# Fitting a nanobody to the helical face of a bacterial recombinase-domain protein

A tryptophan, with the largest side chain in the protein alphabet, sits on a helical face of our target among methionines, phenylalanines and acidic glutamates. The target is a bacterial recombinase domain-containing protein, possibly just one domain of it, and the binder is a 125-residue nanobody.

Target sequence: MPKDEFDFEDPFELNGMAFLTEEDTTNDMAECFIEEFMWMGYGHKQILALFRNPHYVGPNMALAKRGEPFIRELISDVFARRGKTVTWKGA

Starting nanobody: QVQLQESGGGLVQAGGSLRLSCAASGGTSSIFGNGWFRQAPGKEREFVAASARFAGVTYYADSVRGRFTISRDNAKNTVYLEMNSLKPEDTAVYYCAATTSPDGSPDSAEDYDFWGQGTQVTVSS

Predicted complex (target, then binder):
Amino acid sequence: MPKDEFDFEDPFELNGMAFLTEEDTTNDMAECFIEEFMWMGYGHKQILALFRNPHYVGPNMALAKRGEPFIRELISDVFARRGKTVTWKGA
Amino acid sequence: QVQLQESGGGLVQAGGSLRLSCAASGGTSSIFGNGWFRQAPGKEREFVAASARFAGVTYYADSVRGRFTISRDNAKNTVYLEMNSLKPEDTAVYYCAATTSPDGSPDSAEDYDFWGQGTQVTVSS
Repeated sequence: MPKDEFDFEDPFELNGMAFLTEEDTTNDMAECFIEEFMWMGYGHKQILALFRNPHYVGPNMALAKRGEPFIRELISDVFARRGKTVTWKGA
Repeated sequence: QVQLQESGGGLVQAGGSLRLSCAASGGTSSIFGNGWFRQAPGKEREFVAASARFAGVTYYADSVRGRFTISRDNAKNTVYLEMNSLKPEDTAVYYCAATTSPDGSPDSAEDYDFWGQGTQVTVSS
């Protein structure tokens, strides 16, 4: 197994990390938003409701652009990385 | 490495107000969130307030909710604690802290990676 993680001394991996798309920036922003509210104790359904709130312009635009199924999956991924399993029944 | 410096402590009469500042330097782009903790003599360090960096969401200990406000100026890499309606029970050394990840909890001191040296707040009756 030559590599399992990013390697700064491999110029091809470094070049791959140098390019960010508009979608990558939108996903990163949405992920940060989810992480911050999760850190503060918000549940996954509460966070989804915050995406629907126009006050949070960036997250709200991400919801409009990517659609609700994508945002639900992103929330689930962030929670799962912290050992938290979520369900969307009734949301 | 992130370095934190508190300022703004001092002596104030009960019912008064004080604003603490926490200036961050070194690697500040890695900060995920900030917290304020306090420690009175002979007591364990106690959570006061926390603020996340990006959306600015906040969380307060019950004992200070409604009296204290945490805020951020990301351009200055500075976090503030505005303390109003101070009581003698608020007397403590106040510490600012920073974490680089959302792991753990905002109110658990052991989950913070960097700490300032503290500033004394004394509330006289």

Numbering runs sequentially along each chain, without an antibody scheme. Every structure here is a model, and every effect on binding comes from a computed score rather than an experiment.

That tryptophan is the target's W39, and all three of the nanobody's binding loops reach it in the starting model. From CDR1, F32 lies against the target's E35, E36 and W39. CDR2 covers a stretch from M29 to M40 and makes backbone hydrogen bonds to E36. CDR3 rests on W39 and M40, while its D103 forms a salt bridge with the target's R82.

A script picks the mutations, all in the nanobody. Each candidate is built from the incumbent, the best design so far, and compared with it.

## 1. What does S108→R do in CDR3?

Prediction: It scores above the starting design and becomes the incumbent. Neither serine nor arginine keeps a steady contact with the target, though the pose shifts. Extra positive charge might suit this acidic target, but the contacts themselves don't explain the gain.

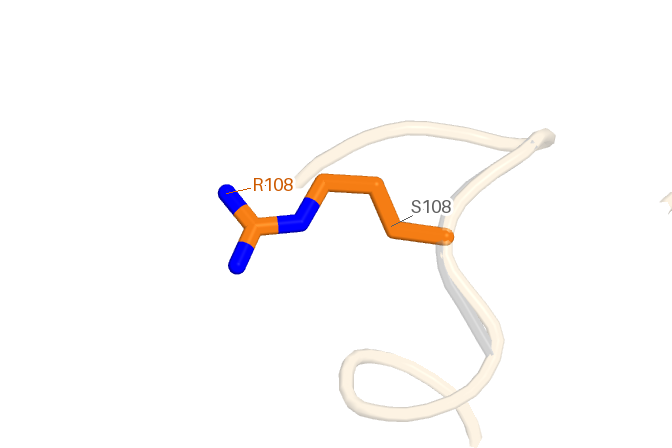
S108→R with the old binder laid onto the new pose; close-ups show old side chains in gray, new ones in orange and target residues in blue, though none is near enough to draw here. These views use one predicted model apiece and draw its polar contacts as dashes; the text goes by what most predictions agree on, which may be fewer bonds.

## 2. How does G104→Y fare?

Prediction: The candidate scores far below the incumbent. This CDR3 glycine only grazes the target's W39, and with tyrosine the model finds no reliable pose. The loop may need glycine's small size or its backbone freedom.

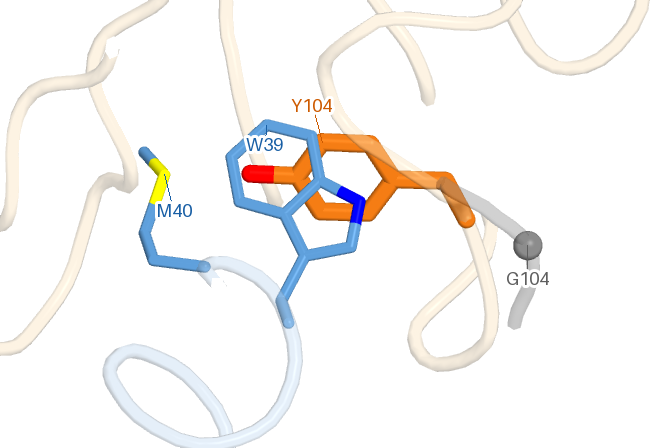
G104→Y laid onto the earlier pose, beside target W39 and M40.

## 3. What happens with F54→W + V57→N in CDR2?

Prediction: The pair lands far below the incumbent. The pose moves, and tryptophan keeps the packing and backbone hydrogen bond with the target's E36 but loses phenylalanine's contact with C32. Polar asparagine still meets the target's F37 and M40 but gives up valine's contact with E36. Either mutation could be responsible.

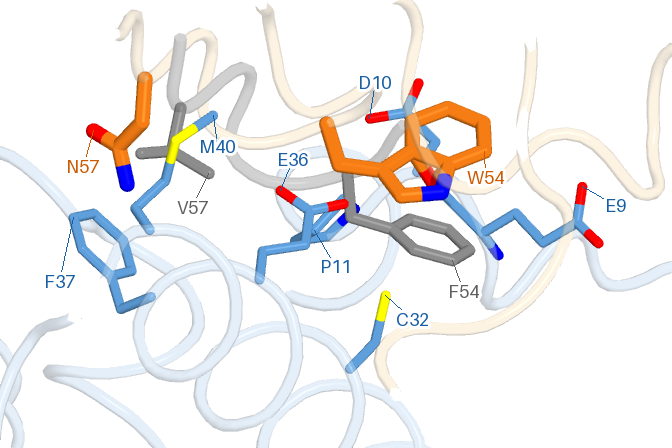
F54→W + V57→N, with target residues including C32, E36, F37 and M40.

## 4. Where does T58→M rank?

Prediction: It scores below the incumbent. Both threonine and methionine at this CDR2 position merely brush the target's M40, so the longer side chain adds no packing. The pose shifts, but no contact accounts for the drop.

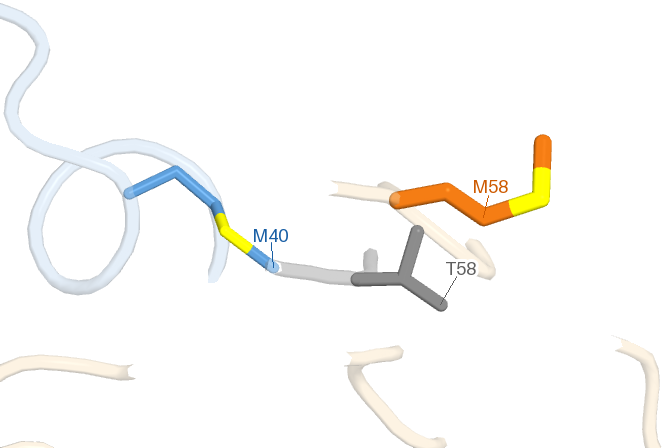
T58→M near target M40.

## 5. What comes of P102→V in CDR3?

Prediction: This one scores below the incumbent. Proline packs against the target's E35, and valine reaches both E35 and R82. As the pose shifts, the binder's G56 gains a backbone hydrogen bond to E36, while its F54 stops packing there. That loss, or the loss of proline's rigidity, may outweigh the additions.

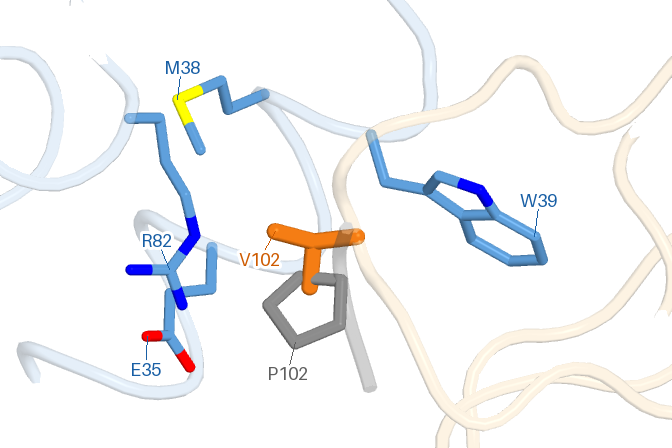
P102→V among target E35, M38, W39 and R82.

## 6. How does T28→S + S51→R compare?

Prediction: It scores about level with the incumbent, which stays. Position 28 in CDR1 has no lasting target contact either way, and arginine at 51 in CDR2 skims the target's W39 and M40 just as serine does. The binder's G56 again gains a backbone hydrogen bond to E36 in a shifted pose, with no evident benefit.

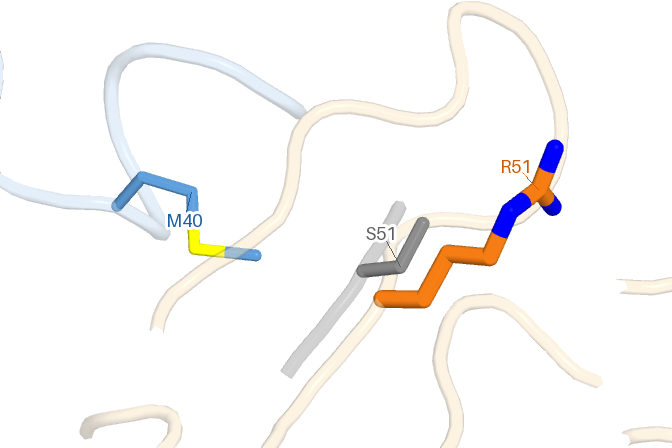
S51→R near target M40.

## 7. What is the effect of F32→Y + P106→R?

Prediction: The score falls far below the incumbent's, and no dependable pose emerges. In the incumbent, F32 of CDR1 and P106 of CDR3 both press on the target's W39, with F32 also against E35 and E36, and P106 against M40. Both nonpolar contacts receive polar groups at once, so their effects can't be separated here.

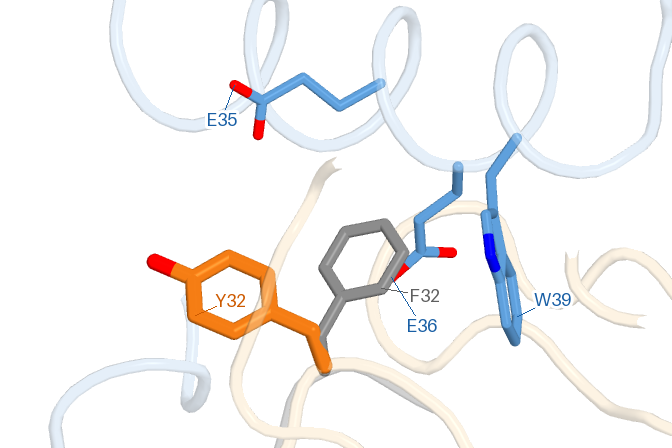
F32→Y laid onto the earlier pose, with target E35, E36 and W39.

## 8. What does S29→Y do in CDR1?

Prediction: The score is essentially unchanged, and the incumbent remains. Although the pose shifts, tyrosine finds no steadier contact than serine has. This position appears to lie outside the working interface, with room for a ring but little use for one.

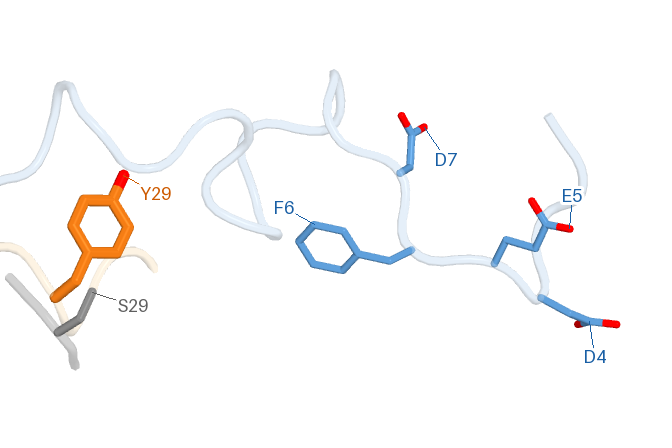
S29→Y with target D4, E5, F6 and D7.

## 9. How does A55→T fare in CDR2?

Prediction: It scores above the incumbent and takes its place, carrying R108 along. Alanine packs on the target's F33 and makes a backbone hydrogen bond to E36. Threonine keeps both, adds packing on E36 and F37, and forms another hydrogen bond to E36. In the adjusted pose, the binder's F54 also reaches M29.

Threonine's two-sided chemistry probably suits this spot, offering a hydroxyl to the glutamate and a methyl to the aromatic rings.

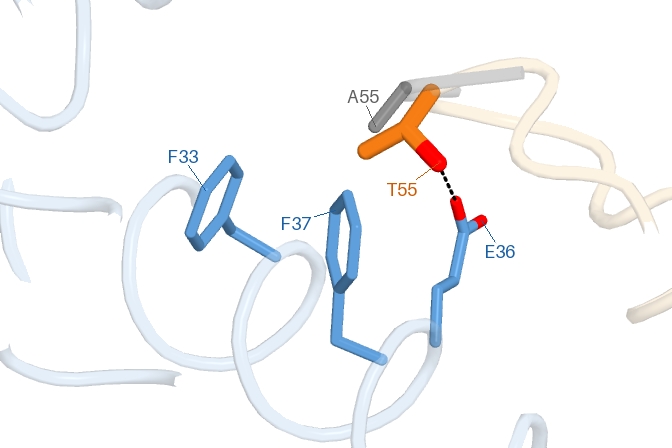
A55→T with target F33, E36 and F37.

## 10. What happens with A50→D + S51→I?

Prediction: The candidate ranks far below the incumbent and yields no trustworthy pose. Both original residues, at the start of CDR2, lightly touch the target's W39 and M40. A larger, charged aspartate could be costly beside those nonpolar groups, but the isoleucine may contribute too.

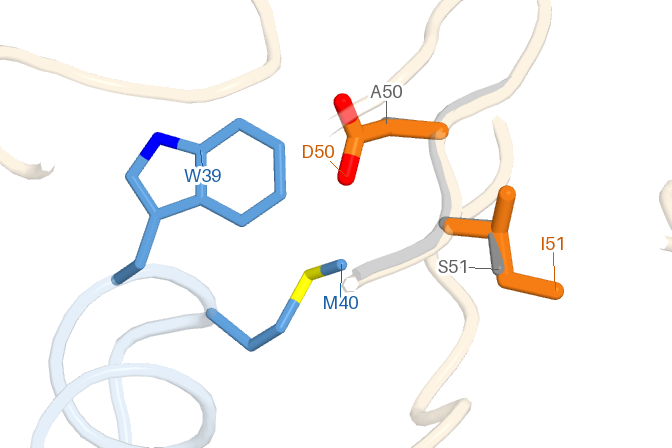
A50→D + S51→I laid onto the earlier pose, beside target W39 and M40.

## 11. Where does R53→K rank?

Prediction: It roughly ties with the incumbent and is not kept. Arginine and lysine both carry a positive charge, and each makes only glancing contact with the target's E36. This CDR2 position seems not to depend on arginine's particular shape.

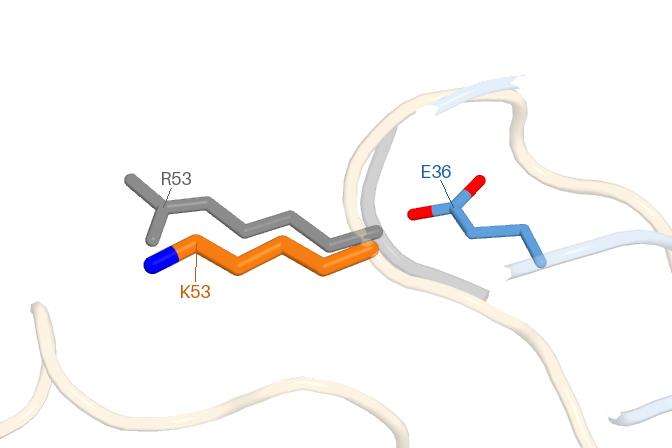
R53→K near target E36.

## 12. What does F32→Y do alone?

Prediction: It scores far below the incumbent, with no reliable pose. A single added hydroxyl is therefore enough to upset the model, even without P106→R. The CDR1 phenylalanine fits against the target's E35, E36 and W39, where there may be no room for that hydroxyl or no suitable partner for it.

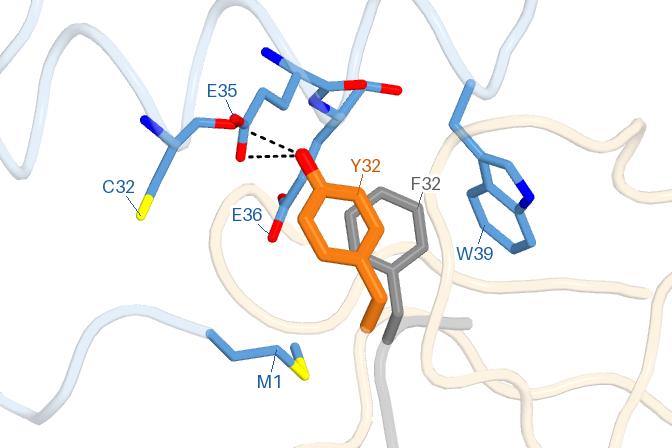
F32→Y with target residues including E35, E36 and W39.

## 13. How does N34→T + P106→H compare?

Prediction: Together they score far below the incumbent. Threonine in CDR1 loses asparagine's faint contact with the target's W39. Histidine in CDR3 keeps proline's packing on W39 but not on M40, and the salt bridge from the binder's D103 to the target's R82 disappears. Proline may hold the loop in shape, though neither replacement at 106 is tested alone.

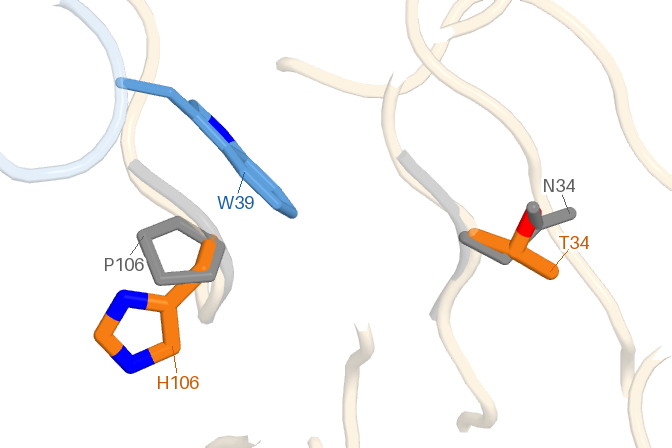
N34→T + P106→H with the old binder laid onto the new pose, beside target W39.

## 14. What comes of V57→S in CDR2?

Prediction: The score drops far below the incumbent's, and the model cannot settle on a pose. Valine nestles against the target's E36, F37 and M40, whereas serine is smaller and polar. Along with the asparagine in candidate 3, this suggests that the position needs a nonpolar side chain.

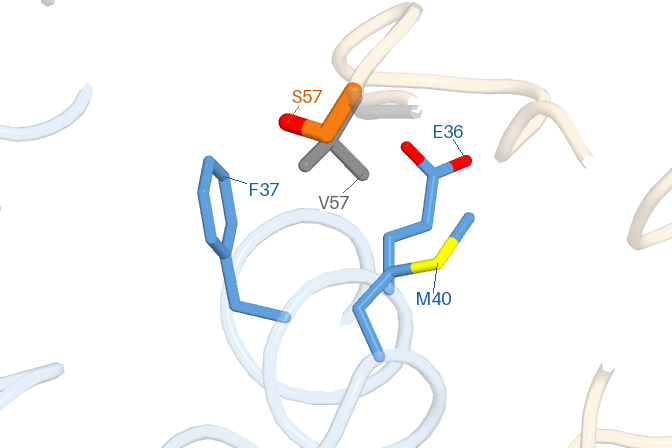
V57→S laid onto the earlier pose, with target E36, F37 and M40.

## 15. What is the effect of Y59→V + T99→V?

Prediction: The pair scores above the incumbent and replaces it, joining R108 and T55. The partners stay the same, with position 59 in CDR2 on the target's M40 and position 99 in CDR3 on W39. Both mutations remove a hydroxyl, and compact hydrocarbon may suit these greasy neighbors better. Neither can be credited individually.

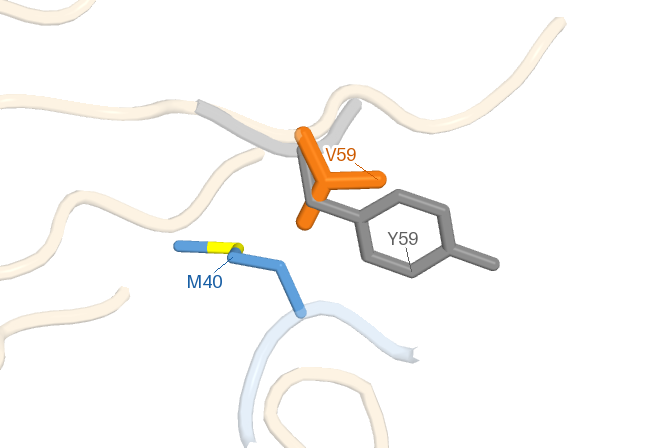
Y59→V beside target M40.

## 16. How does A50→H + T55→S fare in CDR2?

Prediction: It finishes far below the incumbent, without a credible pose. Histidine puts a ring where alanine just reaches the target's W39 and M40. Serine keeps threonine's hydroxyl but lacks the methyl that likely helps it pack by the target's F33 and F37. Either change could matter.

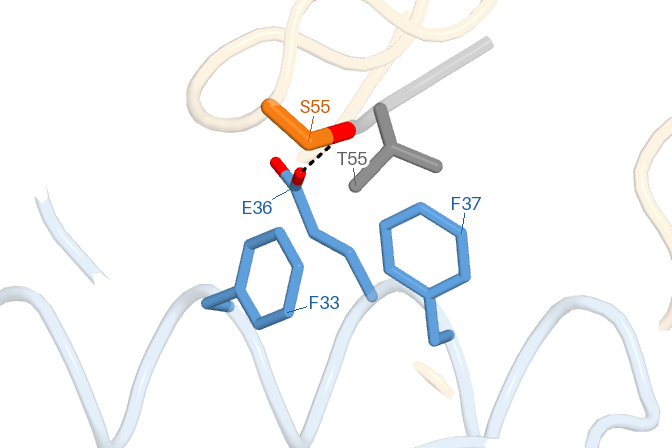
T55→S with target F33, E36 and F37.

## 17. What does A50→M do alone?

Prediction: This candidate scores far below the incumbent and has no reliable pose. Methionine should be chemically at home near the target's W39 and M40, which points to size as the problem. Aspartate and histidine are also larger than alanine, so crowding would fit all three replacements.

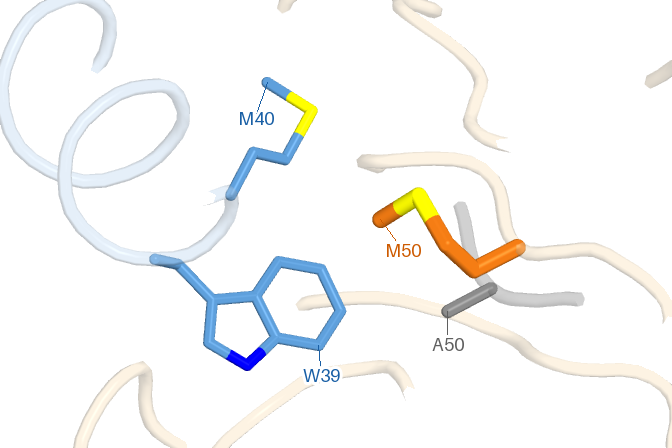
A50→M near target W39 and M40.

## 18. What happens with V59→F + G104→M?

Prediction: The combination scores below the incumbent. Phenylalanine packs on the target's M40 as valine does, and methionine gets no more purchase on W39 than glycine. Meanwhile the binder's P102 trades the target's E35 for W39. The added bulk may nudge CDR3, but the cost can't be assigned to one mutation.

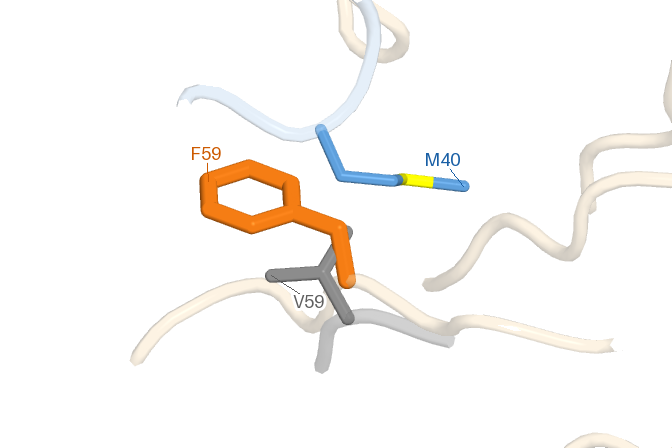
V59→F beside target M40.

## 19. Where does G33→N + S51→N rank?

Prediction: It scores far below the incumbent. Asparagine at 33 in CDR1 turns a slight touch on the target's W39 into packing, while asparagine at 51 in CDR2 brushes only M40. The binder's A50 and Y112 also come to pack on W39, but A52 loses its hold there.

Surrounding the tryptophan with more residues evidently need not help. Since position 51 accepts arginine in candidate 6, G33→N is the likelier cause, though it is not isolated.

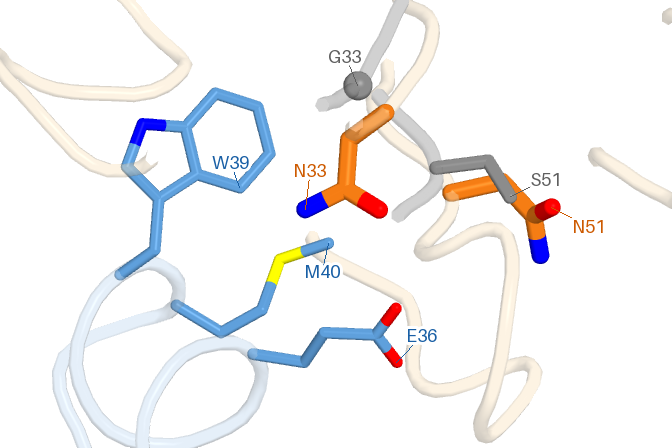
G33→N + S51→N with target E36, W39 and M40.

## The resulting design

The best design is candidate 15, which carries A55→T + Y59→V + T99→V + S108→R. It scores far above the start, and its interface is predicted with confidence.

Final nanobody: QVQLQESGGGLVQAGGSLRLSCAASGGTSSIFGNGWFRQAPGKEREFVAASARFTGVTVYADSVRGRFTISRDNAKNTVYLEMNSLKPEDTAVYYCAAVTSPDGSPDRAEDYDFWGQGTQVTVSS

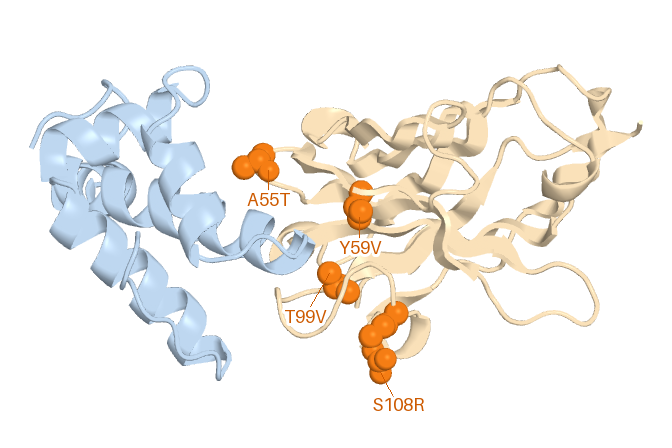
The final complex, with the target in pale blue, the binder in pale orange and side chains that differ from the start as orange spheres.

## What this target wants

The predictions favor a close, mostly nonpolar fit around the target's W39 and M40. The binder's F32, A52, V99 and P106 pack against the tryptophan, while V57, V59 and P106 cover the methionine. Single mutations give the clearest support for phenylalanine at 32 and valine at 57. The valines at 59 and 99 are favored as a pair.

The target's E36 is the main polar anchor in the models. It takes backbone hydrogen bonds from the binder's F54 and T55, and a further bond from the threonine, which also packs on F33 and F37. The ring of F54 extends coverage to the target's M29 and C32. In CDR3, P102 sits against the target's E35 and R82, and acidic D103 pairs with R82. The binder's R108 is favored too, without a direct contact to explain it.

The predictions argue against a hydroxyl on the ring at binder position 32, polar residues at 57, and swapping P102 for valine or T58 for methionine. They also discourage bulk at A50 and G104 and, less certainly, changes to G33 or P106. Small residues that hardly touch the target may be what leaves room for the rest to fit.